# Designing a minibinder against Mediator subunit 9

The target is subunit 9 of the Mediator of RNA polymerase II transcription from Phaeosphaeria nodorum, possibly just one domain of it. The binding site is mostly helical, with a hydrophobic patch beside a long acidic stretch.

Target sequence: MAPSMPPGVSANEGTDELAEQHLTHLKTLLDSPSGPFSTIFPGKTSEDLLDPNFLAEAMYMAQLLAKDDIIADLSDQIAEKDVVLDELKAEIDANTKILALKDKKIADLEHKLKGPDIRLSRQ

The starting binder has 84 residues and meets the target with two helices rich in lysine and arginine.

Starting sequence: KNRKKLKKLAKKAKKLKKILKKYWKQIMKMRKSKKPNPKKQVIIVLKYLAVRIKFKAVMKKLRKIRKKRRKRRSKRRSKKKKKR

Predicted structure:
Amino acid sequence: MAPSMPPGVSANEGTDELAEQHLTHLKTLLDSPSGPFSTIFPGKTSEDLLDPNFLAEAMYMAQLLAKDDIIADLSDQIAEKDVVLDELKAEIDANTKILALKDKKIADLEHKLKGPDIRLSRQ
Amino acid sequence: KNRKKLKKLAKKAKKLKKILKKYWKQIMKMRKSKKPNPKKQVIIVLKYLAVRIKFKAVMKKLRKIRKKRRKRRSKRRSKKKKKR
């Protein structure tokens, strides 16, 4: 004897009617041709989540997709930080060149202040 | 123009990422549970996938703008090095 249906799924389980309307709208949105059930789960719709085997597969896939999204987000953050580092390196290089030019000018000015007096000194 | 668009997209992406992280934590918790609740699992899968579509669309636009900005910065640095 095979049980044909598990008990317990009921529209009267105190489910808010507004929550059921929202869920129906989500299902309609997600089952569109550009939605995730067309791209991630070919041949499936949101109603297939009632199948316990597919629900388990969908939960596992959701976990994998979440990890992929986190990796992609971290990669984006690294790329943005690399841009900032390149900008800072360029600024440091430019400032280093300016400081070198100013050091040379200071040395030239100090030489002009001291050189003539030393050369003309006699005893 | 593009700075306001970039700021607006980045703000939207940050909000959607917070929501995705919340759903991700719920998915991980439900997978570890010894008492699975299929009704809650269906709801969180549906909500997660819906938000994920929006987030991916926003990130696609954001990456496109950021890629253009990197190219413009690289060209300006290349011109500076050649000018002597």
């Amino acid at each position: 004897m095979a049980p044909s249906m598990p008990p317990g799924v009921s529209a009267n389980e105190g489910t808010d009617e507004l929550a059921e309307q929202h869920l129906t709208h989500l299902k309609t949105l997600l089952d569109s041709p550009s939605g995730p059930f067309s791209t991630i789960f070919p041949g499936k719709t949101s109603e297939d989540l009632l199948d316990p085997n597919f629900l388990a597969e969908a939960m596992y896939m959701a976990q994998l997709l979440a990890k992929d999204d986190i990796i992609a987000d971290l990669s984006d953050q690294i790329a943005e930080k690399d841009v900032v580092l390149d900008e800072l390196k360029a600024e440091i290089d430019a400032n280093t060149k300016i400081l070198a030019l100013k050091d040379k000018k200071i040395a030239d000015l100090e030489h002009k202040l001291k050189g003539p007096d030393i050369r003309l000194s006699r005893q | 123009k593009n700075r306001k668009k970039l700021k607006k997209l980045a703000k939207k992406a940050k909000k959607l990422k917070k929501i995705l992280k919340k759903y991700w934590k719920q998915i991980m918790k439900m997978r570890k549970s010894k008492k699975p609740n299929p009704k809650k699992q269906v709801i969180i899968v549906l909500k997660y996938l819906a938000v994920r579509i929006k987030f991916k669309a926003v990130m696609k636009k954001l990456r496109k703008i950021r890629k253009k900005r990197r190219k413009r910065r690289s060209k300006r640095r290349s011109k500076k090095k050649k000018k002597r």

All structures and binding effects described here are computed, not measured. Each variant is compared with the parent sequence, the best design up to that point. Substitutions are always in the binder.

## Variant 1: L49->F + R70->H

On the binder's second helix, L49 touches target P36 and F37, while R70 forms a salt bridge with target E80 and touches V83. What do phenylalanine and histidine do here?

Result: A predicted gain, and this variant becomes the parent sequence. Binder F49 reaches target P36, I40, F41, A62 and L65, while H70 keeps V83 but loses the salt bridge. The ring probably fills the hydrophobic pocket more fully than leucine, though neither substitution is tested alone.

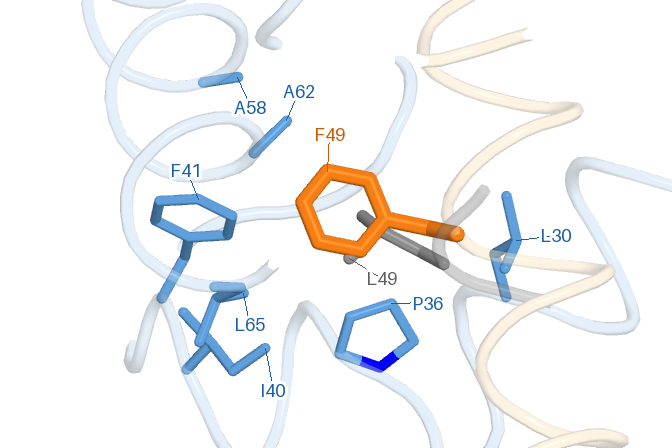
Binder L49->F among target P36, I40, F41, A62 and L65, with the old side chain gray, the new one orange and target residues blue. These views use one predicted model apiece and draw its polar contacts as dashes; the text goes by what most predictions agree on, which may be fewer bonds.

## Variant 2: R31->K + F49->L + R66->V

Binder R31, on the first helix, lies against target M59, Y60 and Q63 and hydrogen-bonds to Q63. F49 occupies the pocket, and R66 pairs with target E80. How do smaller side chains fare?

Result: The modelled interface deteriorates, so the parent sequence stays. K31 retains only Q63, leucine 49 shifts to target L30, P36 and F37, and V66 cannot form a salt bridge. Any of these changes could contribute.

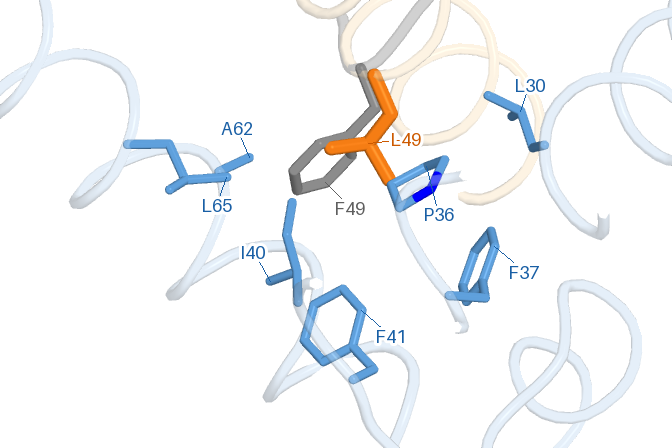
Binder F49->L with target L30, P36, F37, I40, F41, A62 and L65.

## Variant 3: L46->W + H70->W

Binder L46 rests against target L23, K27, L30 and L49, and H70 touches target V83. What follows from placing tryptophan at both positions?

Result: The prediction is essentially unchanged, and neither substitution is kept. W46 holds leucine's partners and hydrogen-bonds to the backbone of target S46. W70 touches target A79, E80 and V83, with a hydrogen bond to E80. Lost contacts elsewhere, including those of binder W24 with target Q63, may offset the additions.

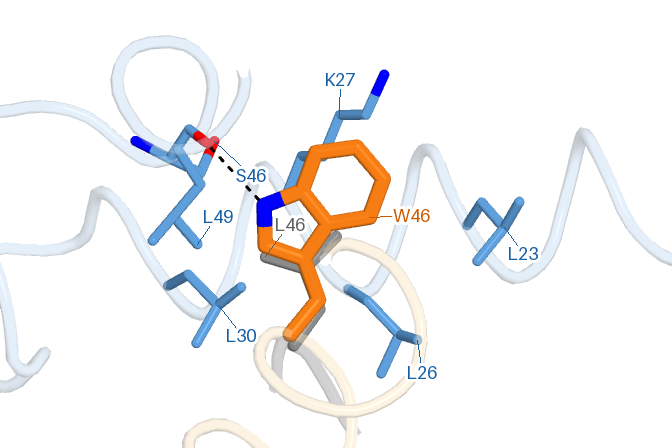
Binder L46->W beside target L23, K27, L30, S46 and L49.

## Variant 4: V45->A + F49->M + K56->E

Binder V45 touches target L49, binder F49 sits in the pocket, and K56 forms a salt bridge with target D69. What is the effect of two hydrophobic swaps and a charge reversal?

Result: The predicted loss is large, and the variant is dropped. No reliable bound arrangement emerges, so new contacts cannot be assigned. Reduced hydrophobic bulk and repulsion between binder E56 and target D69 are both plausible causes.

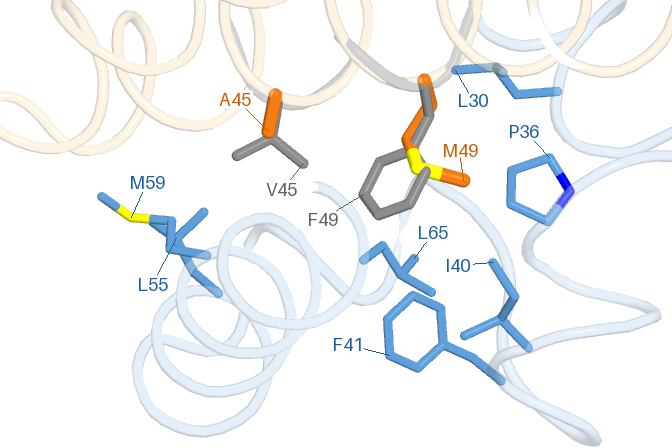
Binder F49->M and V45->A laid onto the parent's pose, near target P36, I40, F41, L55, M59 and L65.

## Variant 5: K17->V + L46->F + R52->E

Binder K17 pairs with target D73, and L46 lies in the leucine-rich patch. R52 touches target L65 and pairs with D69. How does the interface respond?

Result: It deteriorates sharply in the model, and the parent sequence stands. V17 only grazes target I70, E52 touches A62, and both salt bridges disappear. F46 still meets the target's leucines, but binder F49 loses target P36 and F41. Removing positive charge from an acidic surface is a likely cause, although F46 may share responsibility.

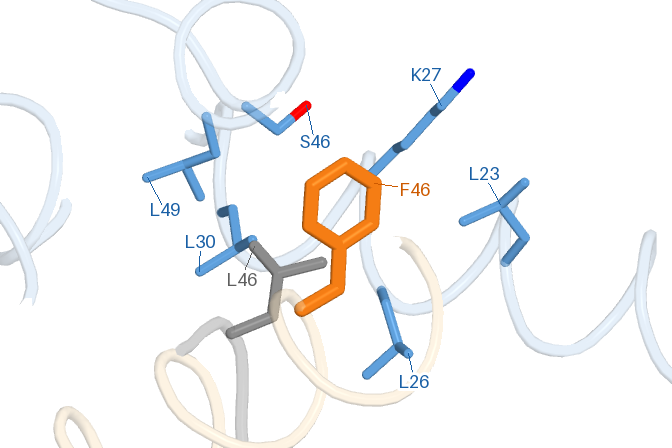
Binder L46->F with target L23, L26, K27, L30, S46 and L49.

## Variant 6: A10->L + R31->M + P38->L

Binder A10 has no stable partner, P38 brushes target L55, and R31 contacts target M59, Y60 and Q63. What happens when all three become larger or less polar hydrophobic residues?

Result: There is no clear predicted change, and the parent sequence is retained. L10 remains without a partner and L38 only skims target P52 and L55. M31 keeps arginine's neighbours without the hydrogen bond, suggesting that a long side chain serves here even when uncharged.

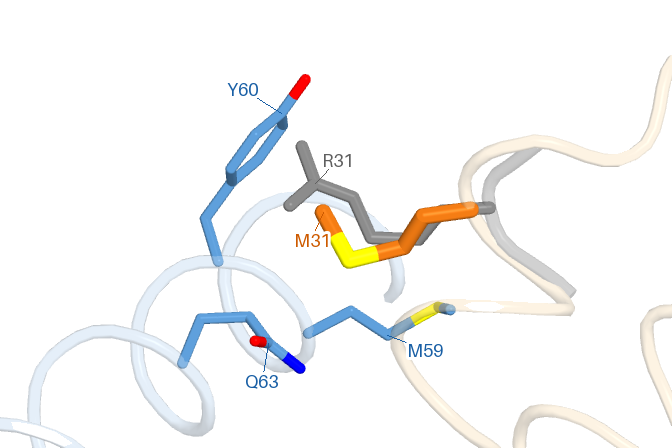
Binder R31->M against target M59, Y60 and Q63.

## Variant 7: K17->R + F49->L

Binder K17 forms a salt bridge with target D73, and F49 reaches the pocket's I40, F41, A62 and L65. What does arginine at one position and leucine at the other do?

Result: This is a predicted loss and is not carried forward. R17 preserves the salt bridge, while leucine 49 again settles for target L30, P36 and F37. Because the change at 17 is conservative, the missing ring is the likelier cause, in line with variants 1 and 2.

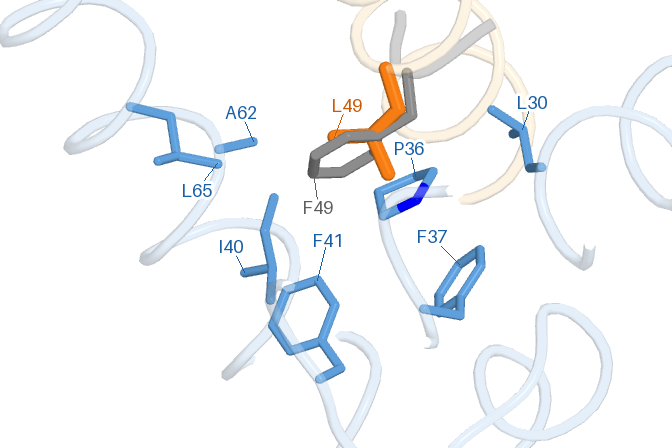
Binder F49->L near target L30, P36, F37, I40, F41, A62 and L65.

## Variant 8: K17->E + R31->F + R63->F

Binder K17 and R63 pair with target D73 and D76, respectively, and R31 hydrogen-bonds to target Q63. How does the design fare with an acid and two aromatic rings in their place?

Result: A large predicted loss leaves the parent sequence in place. The binder adopts a different pose, with E17 just reaching target L18, F31 on L29 and P36, and F63 on V9. The lost salt bridges may have helped align it along the acidic helix.

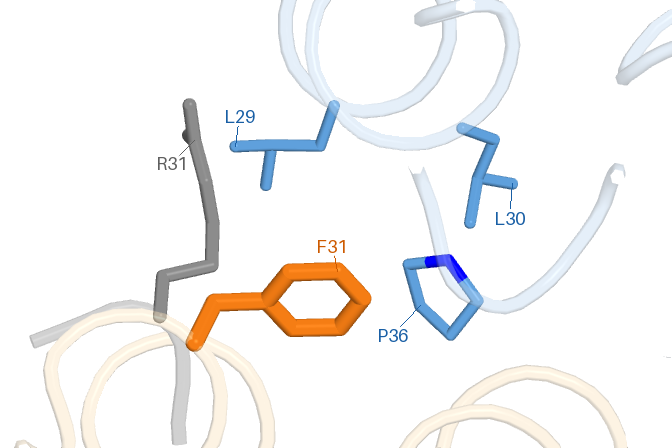
Binder R31->F near target L29, L30 and P36, with the old binder laid onto the new pose.

## Variant 9: L46->A + R77->M

Binder L46 contacts target L23, K27, L30 and L49, whereas R77 has no persistent partner in the parent sequence. What comes of shortening the first and neutralizing the second?

Result: The modelled interface holds about level, and the substitutions are set aside. A46 makes only faint contact, and M77 touches target E87. Binder V42 gains target L23 and L50, and binder I43 gains A19, so neighbours may compensate for the missing leucine.

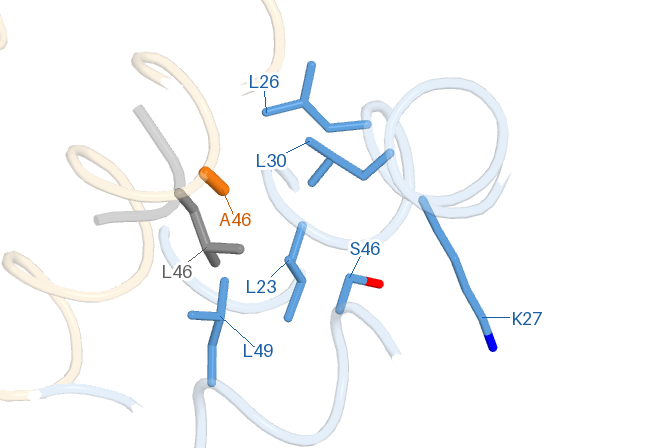
Binder L46->A facing target L23, L26, L30 and L49.

## Variant 10: M28->L + K56->R

Binder M28 touches target Q63, and K56 pairs with target D69. Do two conservative substitutions matter?

Result: The prediction hardly moves, so the parent sequence stays. R56 keeps the salt bridge, suggesting that either basic residue can serve. L28 draws back from Q63 and binder R31 loses it, while binder W24 and I27 make new contacts with it.

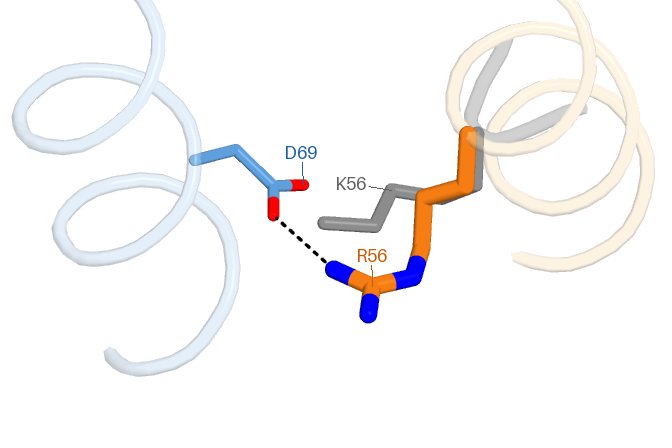
Binder K56->R beside target D69.

## Variant 11: Y48->D + R63->N

Binder Y48 lies against target A62 and hydrogen-bonds to its backbone, while R63 forms a salt bridge with target D76. What do short polar side chains do here?

Result: The modelled interface deteriorates greatly, and the variant is discarded. D48 scarcely reaches A62, and N63 offers D76 only a hydrogen bond. The loss of the ring, an added acid near target D69 and the weaker charge pairing could all contribute.

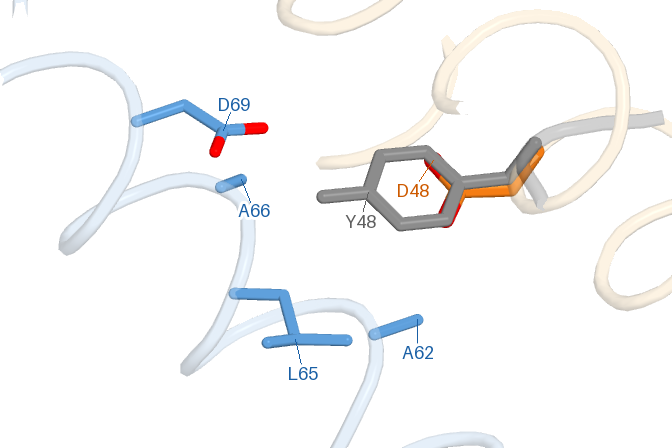
Binder Y48->D near target A62, L65, A66 and D69.

## Variant 12: Q41->Y + L46->F

Binder Q41 lies against target L55 and M59, and L46 against the leucine-rich patch. How do aromatic rings fare on this hydrophobic surface?

Result: The outcome is a large predicted loss, with no trustworthy pose, and neither substitution is kept. Crowding by Y41 is possible. F46 also appears in variant 5, but tryptophan is tolerated there in variant 3, so size alone at 46 is a poor explanation.

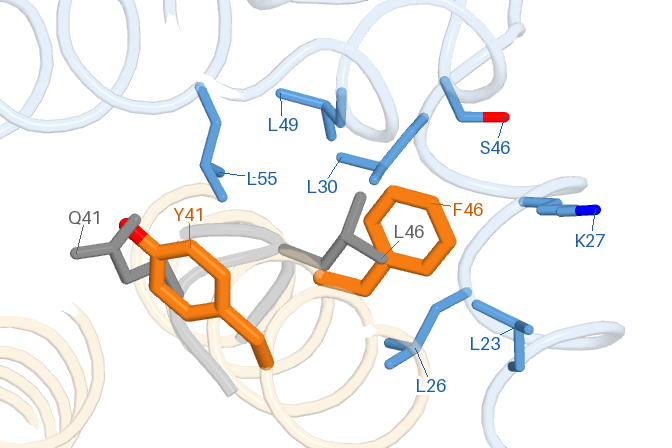
Binder L46->F and Q41->Y with target L23, L26, K27, L30, L49 and L55.

## Variant 13: W24->M + R31->M + L46->M

Binder W24 touches target Q63 and A66, R31 touches M59, Y60 and Q63, and L46 touches L23, K27, L30 and L49. What does methionine do at all three positions?

Result: The modelled interface improves, and this becomes the parent sequence. M24 adds target A62, M46 adds target L26, and M31 keeps its neighbours without the hydrogen bond. Flexible side chains may fit these surfaces more closely. R31->M is part of a neutral variant earlier, which hints at 24 or 46, but no single substitution can be credited.

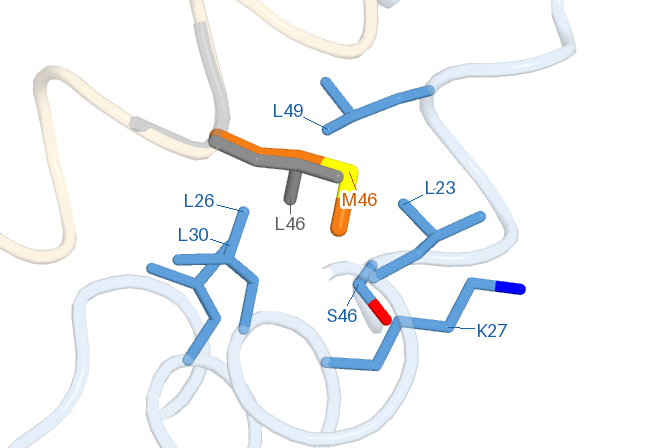
Binder L46->M among target L23, L26, K27, L30 and L49.

## Variant 14: M28->K + R84->Q

Binder M28 touches target Q63, while R84, at the end of the chain, has no lasting contact. What is the effect of adding a charge at one and removing it at the other?

Result: Neither a gain nor a loss is evident in the prediction, and the parent sequence remains. K28 still touches Q63, probably because lysine's long chain can stand in for methionine. Q84 finds no steady partner.

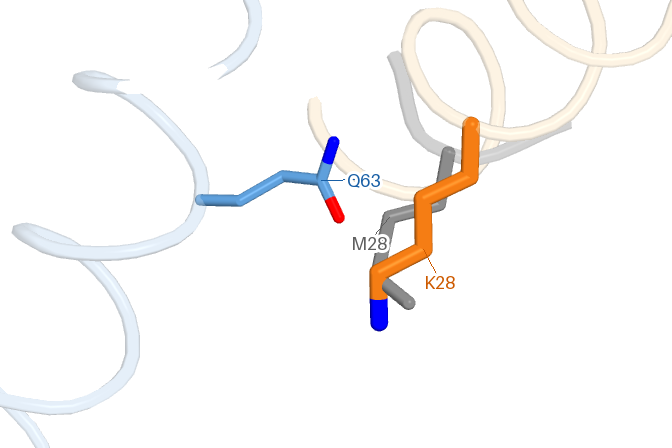
Binder M28->K next to target Q63.

## Variant 15: M28->K + M59->K + K83->N

Binder M28 contacts target Q63, binder M59 grazes target D76, and K83 has no stable partner in the tail. What follows from these three substitutions?

Result: The predicted outcome is about even, so none is adopted. K28 keeps Q63, N83 stays unengaged, and K59 forms salt bridges with target D73 and D76. Meanwhile binder F55 loses target D69 and H70 loses a hydrogen bond to E80, which may cancel any benefit.

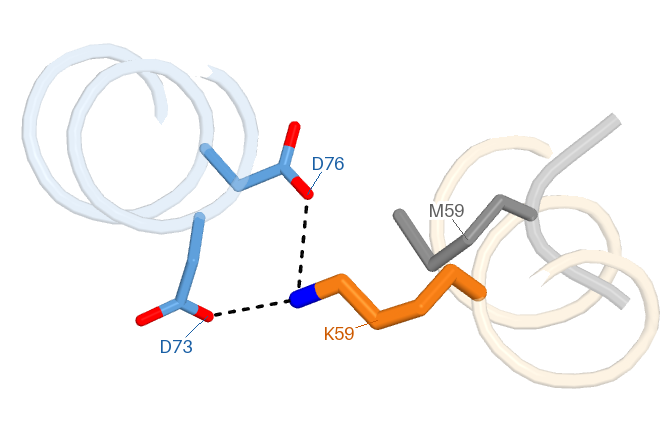
Binder M59->K with target D73 and D76.

## Variant 16: M59->K + K83->N

Binder M59 lightly touches target D76, and K83 lacks a steady contact. How do these substitutions fare when M28 is retained?

Result: The modelled interface is again little changed, and the parent sequence stays. K59 pairs with target D73 and D76, and binder F55 loses D69. Binder K17 and R63 already serve those two acids, so another lysine may add little. Comparison with variant 15 suggests that M28->K is close to neutral.

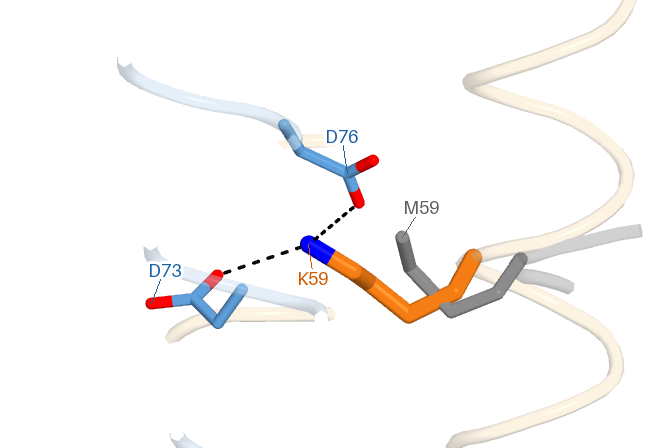
Binder M59->K facing target D73 and D76.

## The final design

The best design is variant 13, carrying W24->M + R31->M + L46->M + L49->F + R70->H. It shows a large predicted gain over the start, and its interface is modelled with confidence.

Final sequence: KNRKKLKKLAKKAKKLKKILKKYMKQIMKMMKSKKPNPKKQVIIVMKYFAVRIKFKAVMKKLRKIRKKRHKRRSKRRSKKKKKR

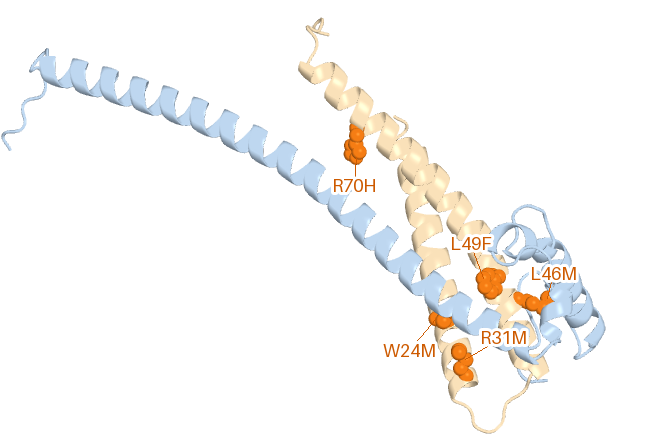
The whole final complex, with the target pale blue, the binder pale orange and side chains that differ from the start as orange spheres.

## What this target wants

The predictions favor phenylalanine over leucine at binder position 49, in the pocket formed by target P36, I40, F41, A62 and L65. Binder V42, V45, Y48 and I53 provide the surrounding hydrophobic contacts. Methionines at binder 24, 31 and 46 are favored as a set, though 46 also tolerates alanine or tryptophan in the combinations tried.

Along the acidic helix, the predictions favor retaining basic side chains: binder R52 and K56 for target D69, K17 for D73, R63 for D76 and R66 for E80. Binder R73 extends the series to target E87. Extra lysine at binder 59 and changes in the tail bring no clear predicted benefit.

The combinations to avoid are those that put acids at binder 17, 48, 52 or 56, remove arginine from 63, or include tyrosine at 41 or phenylalanine at 46. Each accompanies a large predicted loss, though always alongside other substitutions.